User: The target is a DinB family protein from Chloroflexota.
Target sequence: MNFDLAAVFAGRAQLSDLTSDLKHADLRRITDEFFDTINSILAAATDAAVSFVPRDPAASDQSGQGWTLSHIVAHLTATLEESAAIAAMVARGVQFEGRLRYETPWQEISTLQLLQARLRESRRMCCAFLEAWPDNPHLDVTRTMIPQLGPINAVGCQVLGLAHSQAHLDQLRDTLCQYLSSVDA
Starting binder: SEIFREIFELITKGFASKKGLEKVKKKIKKIKKFLKKKSGGNTDDPELAELLKFLKRAIEFLDDYEKYFFD

Computed backbone of the complex, before any changes:
Amino acid sequence: MNFDLAAVFAGRAQLSDLTSDLKHADLRRITDEFFDTINSILAAATDAAVSFVPRDPAASDQSGQGWTLSHIVAHLTATLEESAAIAAMVARGVQFEGRLRYETPWQEISTLQLLQARLRESRRMCCAFLEAWPDNPHLDVTRTMIPQLGPINAVGCQVLGLAHSQAHLDQLRDTLCQYLSSVDA
Amino acid sequence: SEIFREIFELITKGFASKKGLEKVKKKIKKIKKFLKKKSGGNTDDPELAELLKFLKRAIEFLDDYEKYFFD
């Protein structure tokens, strides 16, 4: 999901304005498709791939280690679950501040079966949070999650989580690609 | 302008890691320093002042984005 950050940075738009065409059904479809996309990216993963430590090209002046597939999945599922939970509370009309985040320790995700189980549980949780929205969501209720994005409603909260999580898709692809290259040599 | 588009593209590349965010922040800081040097330190030009304000806001956004998603 792409949005015009330049307009938001300049203070000429709010994220909620950029997402005004998205309805609850769109959020359900996009979230479900996101998990399908992760499964497709990880189709060639094995137990060994789950704990493979890639090189991180963003490392400064020395070879740095990137995140394992288990680490990326633990991180993105924690973030997406929190965003879905916050969005449901805001959609209900709850005005609150604070975090609802919990990250599974990625070291516990040691096999492909456990990685797939984490993803299935996360998908079930995110879908359940979206299903819990009231029939008439309180789209006038907002909160601030990142100051520069301004106040955002339930749709914006869900989109922020999706947009962040989508940034990790290339990270997943790169990590698995590095693993596969390492075993083909 | 083209500079705003380039900065937008840099920001989207940084979202996937703490190191990526730091790399993008460093690039934006270098651009800011270059613009101040090119102007001879004169920031009274309204277009330059607006661009420098945008760059400062972009750095602040990346700092808060990092805190929210990676801390």
């Amino acid at each position: 999901m792409n949005f015009d950050l330049a307009a938001v940075f300049a203070g000429r738009a709010q994220l909620s304005d950029l997402t005004s065409d998205l309805k609850h059904a769109d959020l359900r479809r996009i979230t479900d498709e996101f998990f399908d996309t992760i499964n497709s990216i990880l189709a060639a993963a094995t137990d060994a791939a789950v704990s493979f430590v890639p090189r991180d090209p963003a490392a400064s002046d020395q070879s740095g280690q990137g995140w394992t597939l288990s680490h990326i999945v633990a991180h993105l599922t924690a973030t997406l679950e929190e965003s879905a939970a916050i969005a449901a509370m805001v959609a209900r009309g709850v005005q609150f501040e604070g975090r609802l985040r919990y990250e599974t320790p990625w070291q516990e995700i040691s096999t492909l079966q456990l990685l797939q189980a984490r993803l299935r549980e996360s998908r079930r949780m995110c879908c359940a949070f979206l299903e819990a929205w009231p029939d008439n969501p309180h789209l006038d209720v907002t909160r601030t999650m990142i100051p520069q994005l301004g106040p955002i409603n339930a749709v914006g909260c869900q989109v922020l989580g999706l947009a962040h999580s989508q940034a990790h898709l290339d990270q997943l692809r790169d990590t698995l690609c590095q693993y596969l290259s390492s075993v083909d040599a | 302008s083209e500079i705003f588009r380039e900065i937008f593209e840099l920001i989207t590349k940084g979202f996937a890691s703490k190191k990526g965010l730091e790399k993008v922040k460093k690039k934006i800081k270098k651009i800011k320093k270059f613009l101040k040097k090119k102007s001879g330190g004169n920031t009274d030009d309204p277009e330059l002042a607006e661009l420098l304000k945008f760059l400062k806001r972009a750095i602040e956004f990346l700092d808060d984005y990092e805190k929210y998603f990676f801390d």

Reply: All structures and binding outcomes here are computed predictions, not measurements.

User: Say we engineer R to N at position 57 and D to E at position 64 into the binder. Gain, loss, or no real change?

Reply: No real change in predicted binding, so the starting design remains the incumbent. On the binder's third helix, R57 hydrogen-bonds to the backbone of target V8, F9 and Q148; the shorter N57 keeps only the F9 bond. E64 still touches target P147 but loses Q148. Those lost contacts seem dispensable.

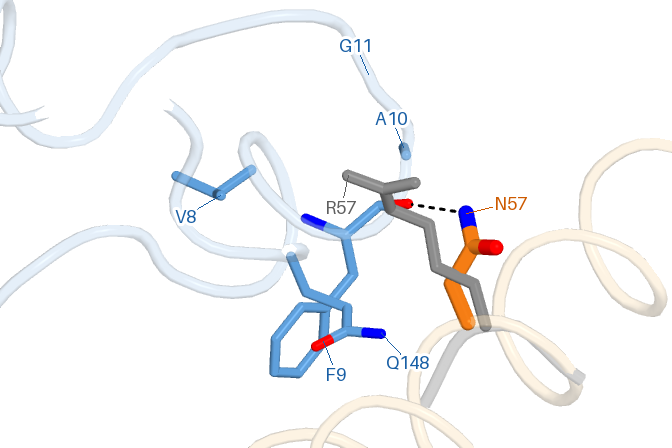
R to N at position 57 near target V8, F9 and Q148, with the old side chain gray, the new orange and target residues blue. Dashes in these pictures mark polar contacts in a single prediction; a bond that most other predictions lack is treated as absent in the text.

User: Do Y to E at position 65 and Y to F at position 68 compromise recognition?

Reply: Yes, predicted recognition is severely compromised, and no reliable binding arrangement emerges. In the incumbent, Y65 lies against target I146 and hydrogen-bonds to H164, while Y68 covers R99, M145 and I146. A charge beside oily I146 is a plausible culprit, though neither mutation is tested alone.

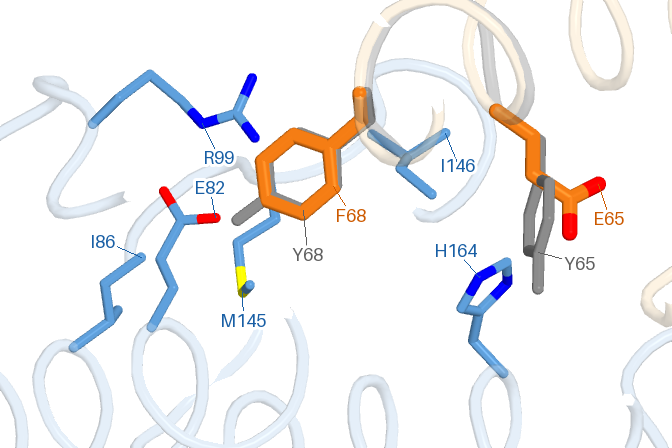
Y to E at position 65 and Y to F at position 68, near target R99, I146 and H164.

User: Are R to E at position 57 and F to L at position 69 deleterious?

Reply: Yes, strongly deleterious in the prediction, with the binder's placement again uncertain. Glutamate cannot donate arginine's hydrogen bonds to the target backbone, and leucine may underfill F69's site among target T79, I146, L160 and H164. Either could be responsible.

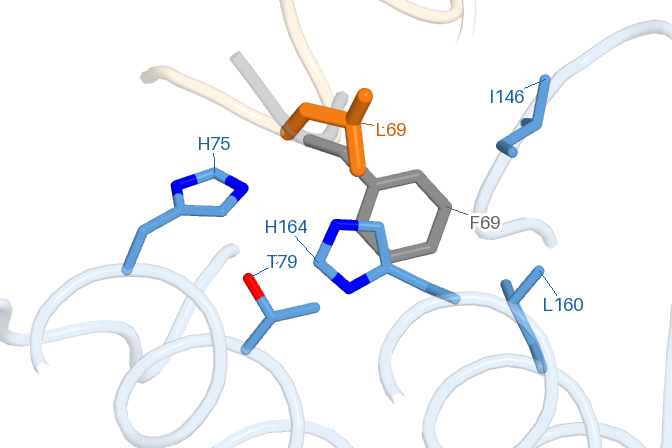
F to L at position 69, near target T79, I146, L160 and H164.

User: Would F to L at position 15 with R to N at position 57 make a stronger or weaker candidate?

Reply: Stronger, the predictions suggest, and it becomes the incumbent. In the first helix, F15 rests on target L5, whereas L15 only grazes A167. N57 bonds to target F9's backbone, and binder A16 and E60 gain packing against target Q171 and Q148. N57 also appears in an earlier neutral pair, which hints at L15's contribution without isolating it.

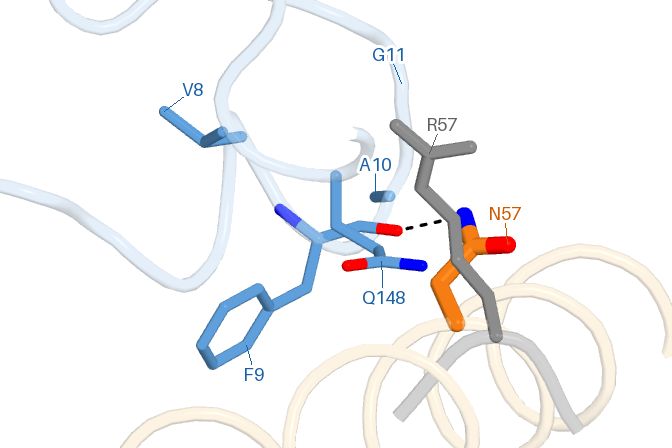
R to N at position 57, near target V8, F9 and Q148.

User: Does E to Q at both positions 50 and 60 improve binding, or is it a liability?

Reply: It's a predicted liability. Uncharged Q50 cannot keep E50's salt bridge to target R12, which may explain the drop. Q60 still meets target Q148, but binder D64 loses its hold on that residue.

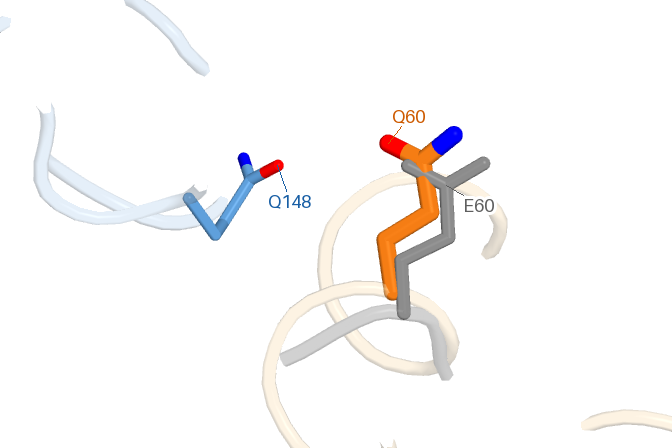
E to Q at position 60, beside target Q148.

User: True or false: T to Y at position 12, K to L at position 53 and F to Y at position 69 change binding very little.

Reply: False; predicted binding improves, making this the incumbent. T12 has no stable contact, but the longer Y12 reaches target A167 and hydrogen-bonds to Q166's backbone. L53, like K53, is peripheral. Y69 keeps target T79, I146 and H164 while losing L160. The added reach of Y12 may help, but the credit cannot be divided.

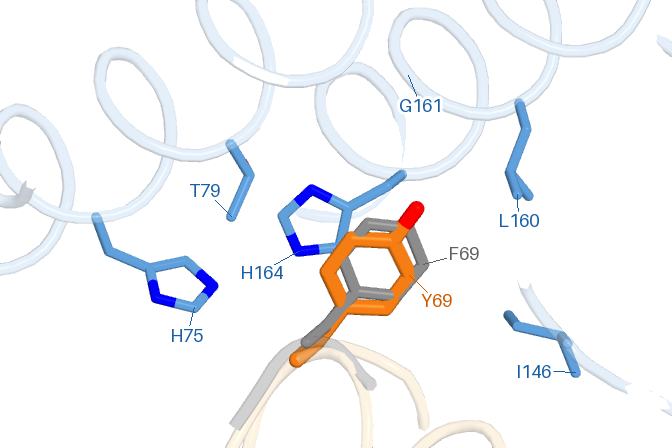
F to Y at position 69, near target T79, I146, L160 and H164.

User: Say we introduce F to R at position 8, K to R at position 23 and E to M at position 50. Gain, loss, or no real change?

Reply: A predicted loss. R8 trades packing on target L5 for a salt bridge with D4, while M50 gives up the bridge to target R12. Position 23, in the second helix, only brushes target A58 either way. The new charge pair apparently fails to cover the losses.

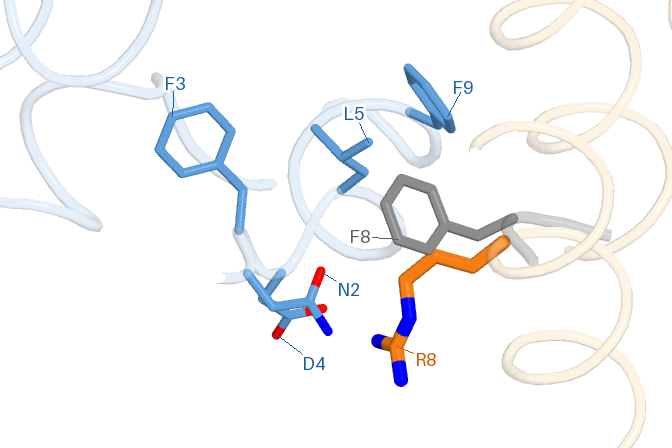
F to R at position 8, near target D4 and L5.

User: Do F to N at position 8 and F to L at position 54 compromise recognition?

Reply: No, predicted recognition improves greatly, and this design takes over as incumbent. Where F8 leans on target L5, N8 hydrogen-bonds to the backbone of F3, L5 and A6. L54 keeps target A6 and F9 and adds A10. Binder F4 now reaches target A10 and R12, and Y12 shifts to target N2. Together, the smaller side chains seem to seat the binder better along the target's N-terminal stretch.

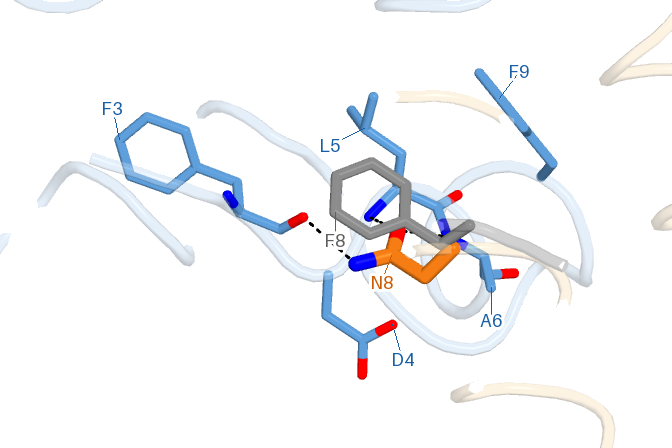
F to N at position 8, near target F3, D4, L5 and A6.

User: Are E to D at position 50 and L to A at position 54 deleterious?

Reply: No, they are predicted to be neutral, and the incumbent stays. D50 preserves the salt bridge to target R12, joined by binder E47. A54 loses target A6 but retains F9 and A10, so bulk seems optional there.

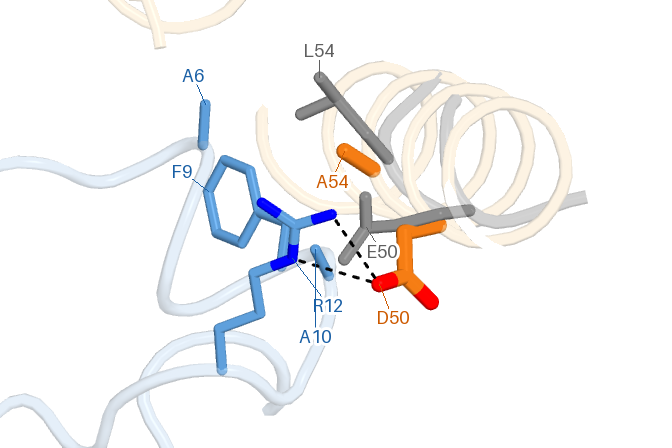
E to D at position 50 and L to A at position 54, near target A6, F9, A10 and R12.

User: Would N to T at position 8 with Y to R at position 69 be a stronger or weaker candidate?

Reply: Much weaker, by prediction. T8 keeps the bonds to target L5 and A6 and swaps F3 for D4. R69 retains target H164 but loses T79, and binder A16 releases target Q171. A positive charge probably suits the largely nonpolar site at 69 poorly, though T8 may contribute.

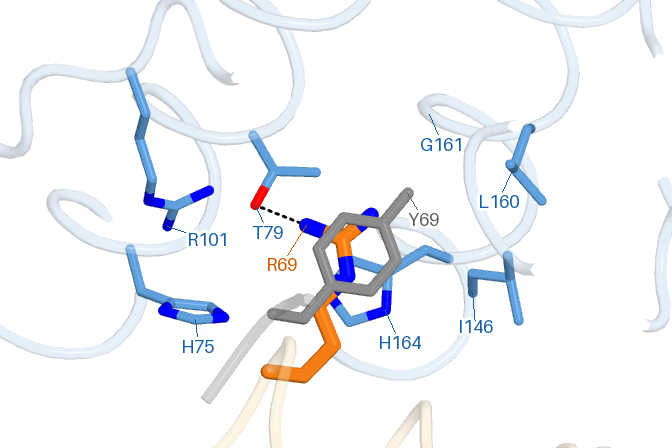
Y to R at position 69, near target T79 and H164.

User: Do D to E at position 64 and F to Y at position 70 improve binding, or are they a liability?

Reply: Neither; the pair is computed to be neutral and is not kept. Y70 preserves the ring contacts with target W67, H75 and H168 and adds a hydrogen bond to H168. E64 loses the bond to target Q148. These changes may cancel, or both may be minor.

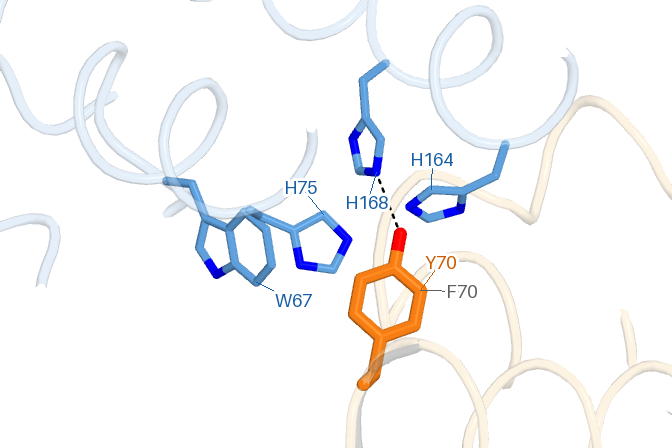
F to Y at position 70, near target W67, H75 and H168.

User: True or false: F to A at position 4, G to K at position 20 and Y to L at position 68 change binding very little.

Reply: False; predicted binding deteriorates. A4 is too short to cover target A6, A10 and R12 as F4 does, a likely cost. K20 gains packing on target A58 and L68 keeps Y68's partners, but binder A16 loses target Q171.

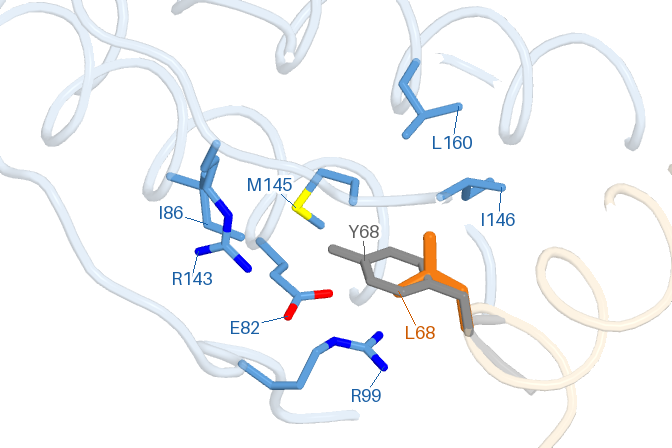
Y to L at position 68, near target R99, M145 and I146.

User: Say we make E to D at position 50 and F to E at position 61. Gain, loss, or no real change?

Reply: A predicted loss, and the binder shifts position. F61 nestles among target L5, F9, I146, Q148 and L149; E61 keeps only F9 and Q148. D50 loses target R12. Since D50 is tolerated in an earlier pair, the charge in this hydrophobic cluster is the likelier cause.

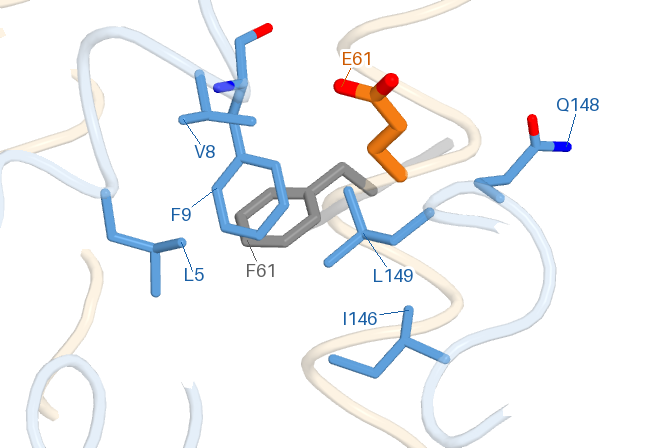
F to E at position 61, near target L5, F9, I146 and L149.

User: Do A to M at position 58 and Y to F at position 69 compromise recognition?

Reply: Yes, modelled recognition is compromised. M58 touches target F9 just as alanine does, and F69 adds target I146 and L160, so their contacts don't explain the decline. Methionine may crowd the site, or tyrosine's hydroxyl may matter.

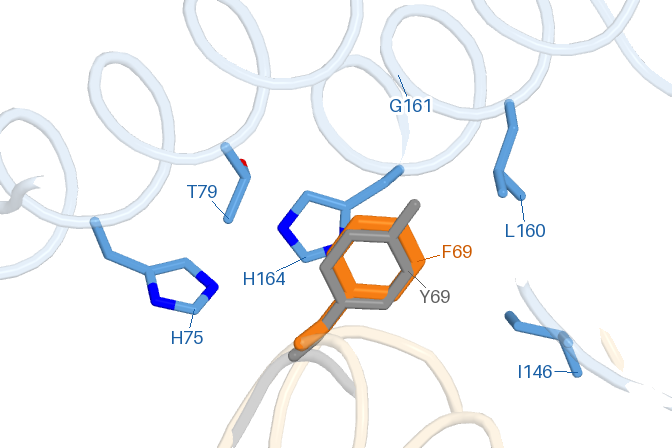
Y to F at position 69, near target T79, I146, L160 and H164.

User: Are F to Y at position 4 and Y to H at position 65 deleterious?

Reply: Yes, the predicted harm is large. Y4 loses target A6 but hydrogen-bonds to R12. H65 trades packing on target H164 for a hydrogen bond and touches I146. Binder A16 loses target Q171. These modest exchanges don't account for so steep a fall.

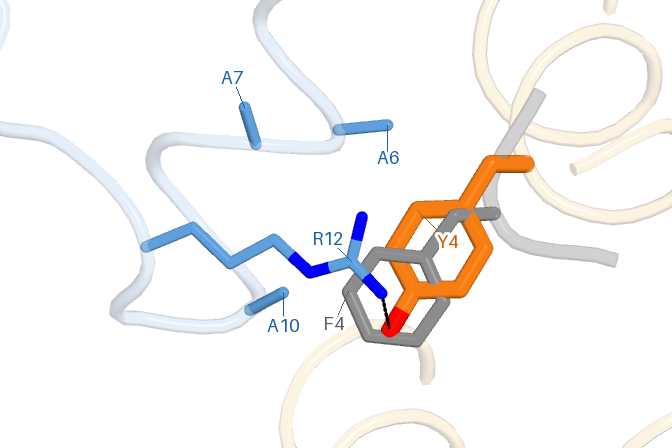
F to Y at position 4, near target A6, A10 and R12.

User: Would Y to H at position 65 with Y to N at position 68 be a stronger or weaker candidate?

Reply: Far weaker, the prediction suggests. H65 packs against and bonds to target H164, but small, polar N68 abandons M145 and I146 and scarcely reaches R99. Lost hydrophobic cover may matter, though both designs carrying H65 fare very poorly.

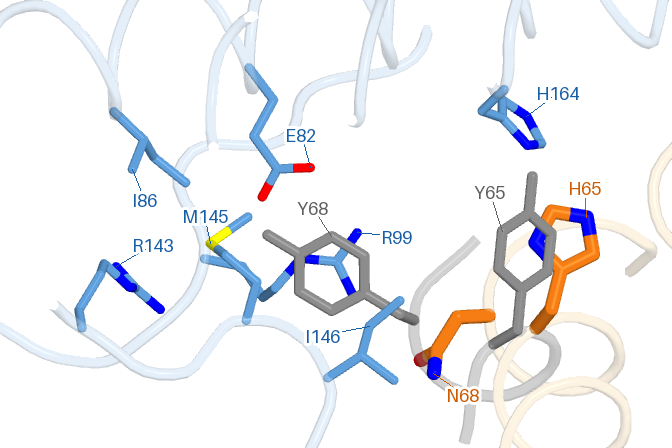
Y to H at position 65 and Y to N at position 68, near target R99, M145, I146 and H164.

User: Which design is best overall, and what does this target want?

Reply: The best carries N8, Y12, L15, L53, L54, N57 and Y69. Its interface is confidently modelled, and its predicted binding is far better than the starting design's.

Final binder: SEIFREINELIYKGLASKKGLEKVKKKIKKIKKFLKKKSGGNTDDPELAELLLLLKNAIEFLDDYEKYYFD

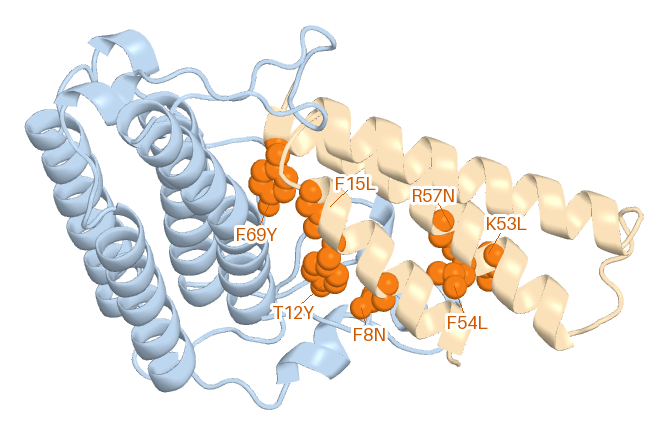
The final complex, with the target pale blue, the binder pale orange and side chains that differ from the start as orange spheres.

The predictions favor an aromatic end to the binder's third helix: F61 in the cluster around target F9 and I146, Y65 and Y69 against H164, Y68 over M145 and I146, and F or Y at 70 by W67 and H168.

Along the target's N-terminal stretch, they favor binder F4 and Y12 for packing, N8 for backbone hydrogen bonds, L or A at 54, N or R at 57, and an acid at 50 facing target R12.

They disfavor designs that put charges at 61, 65 or 69, replace Y65, put a small polar residue at 68, or neutralize position 50. Because the mutations come in groups, each single-position preference remains an inference.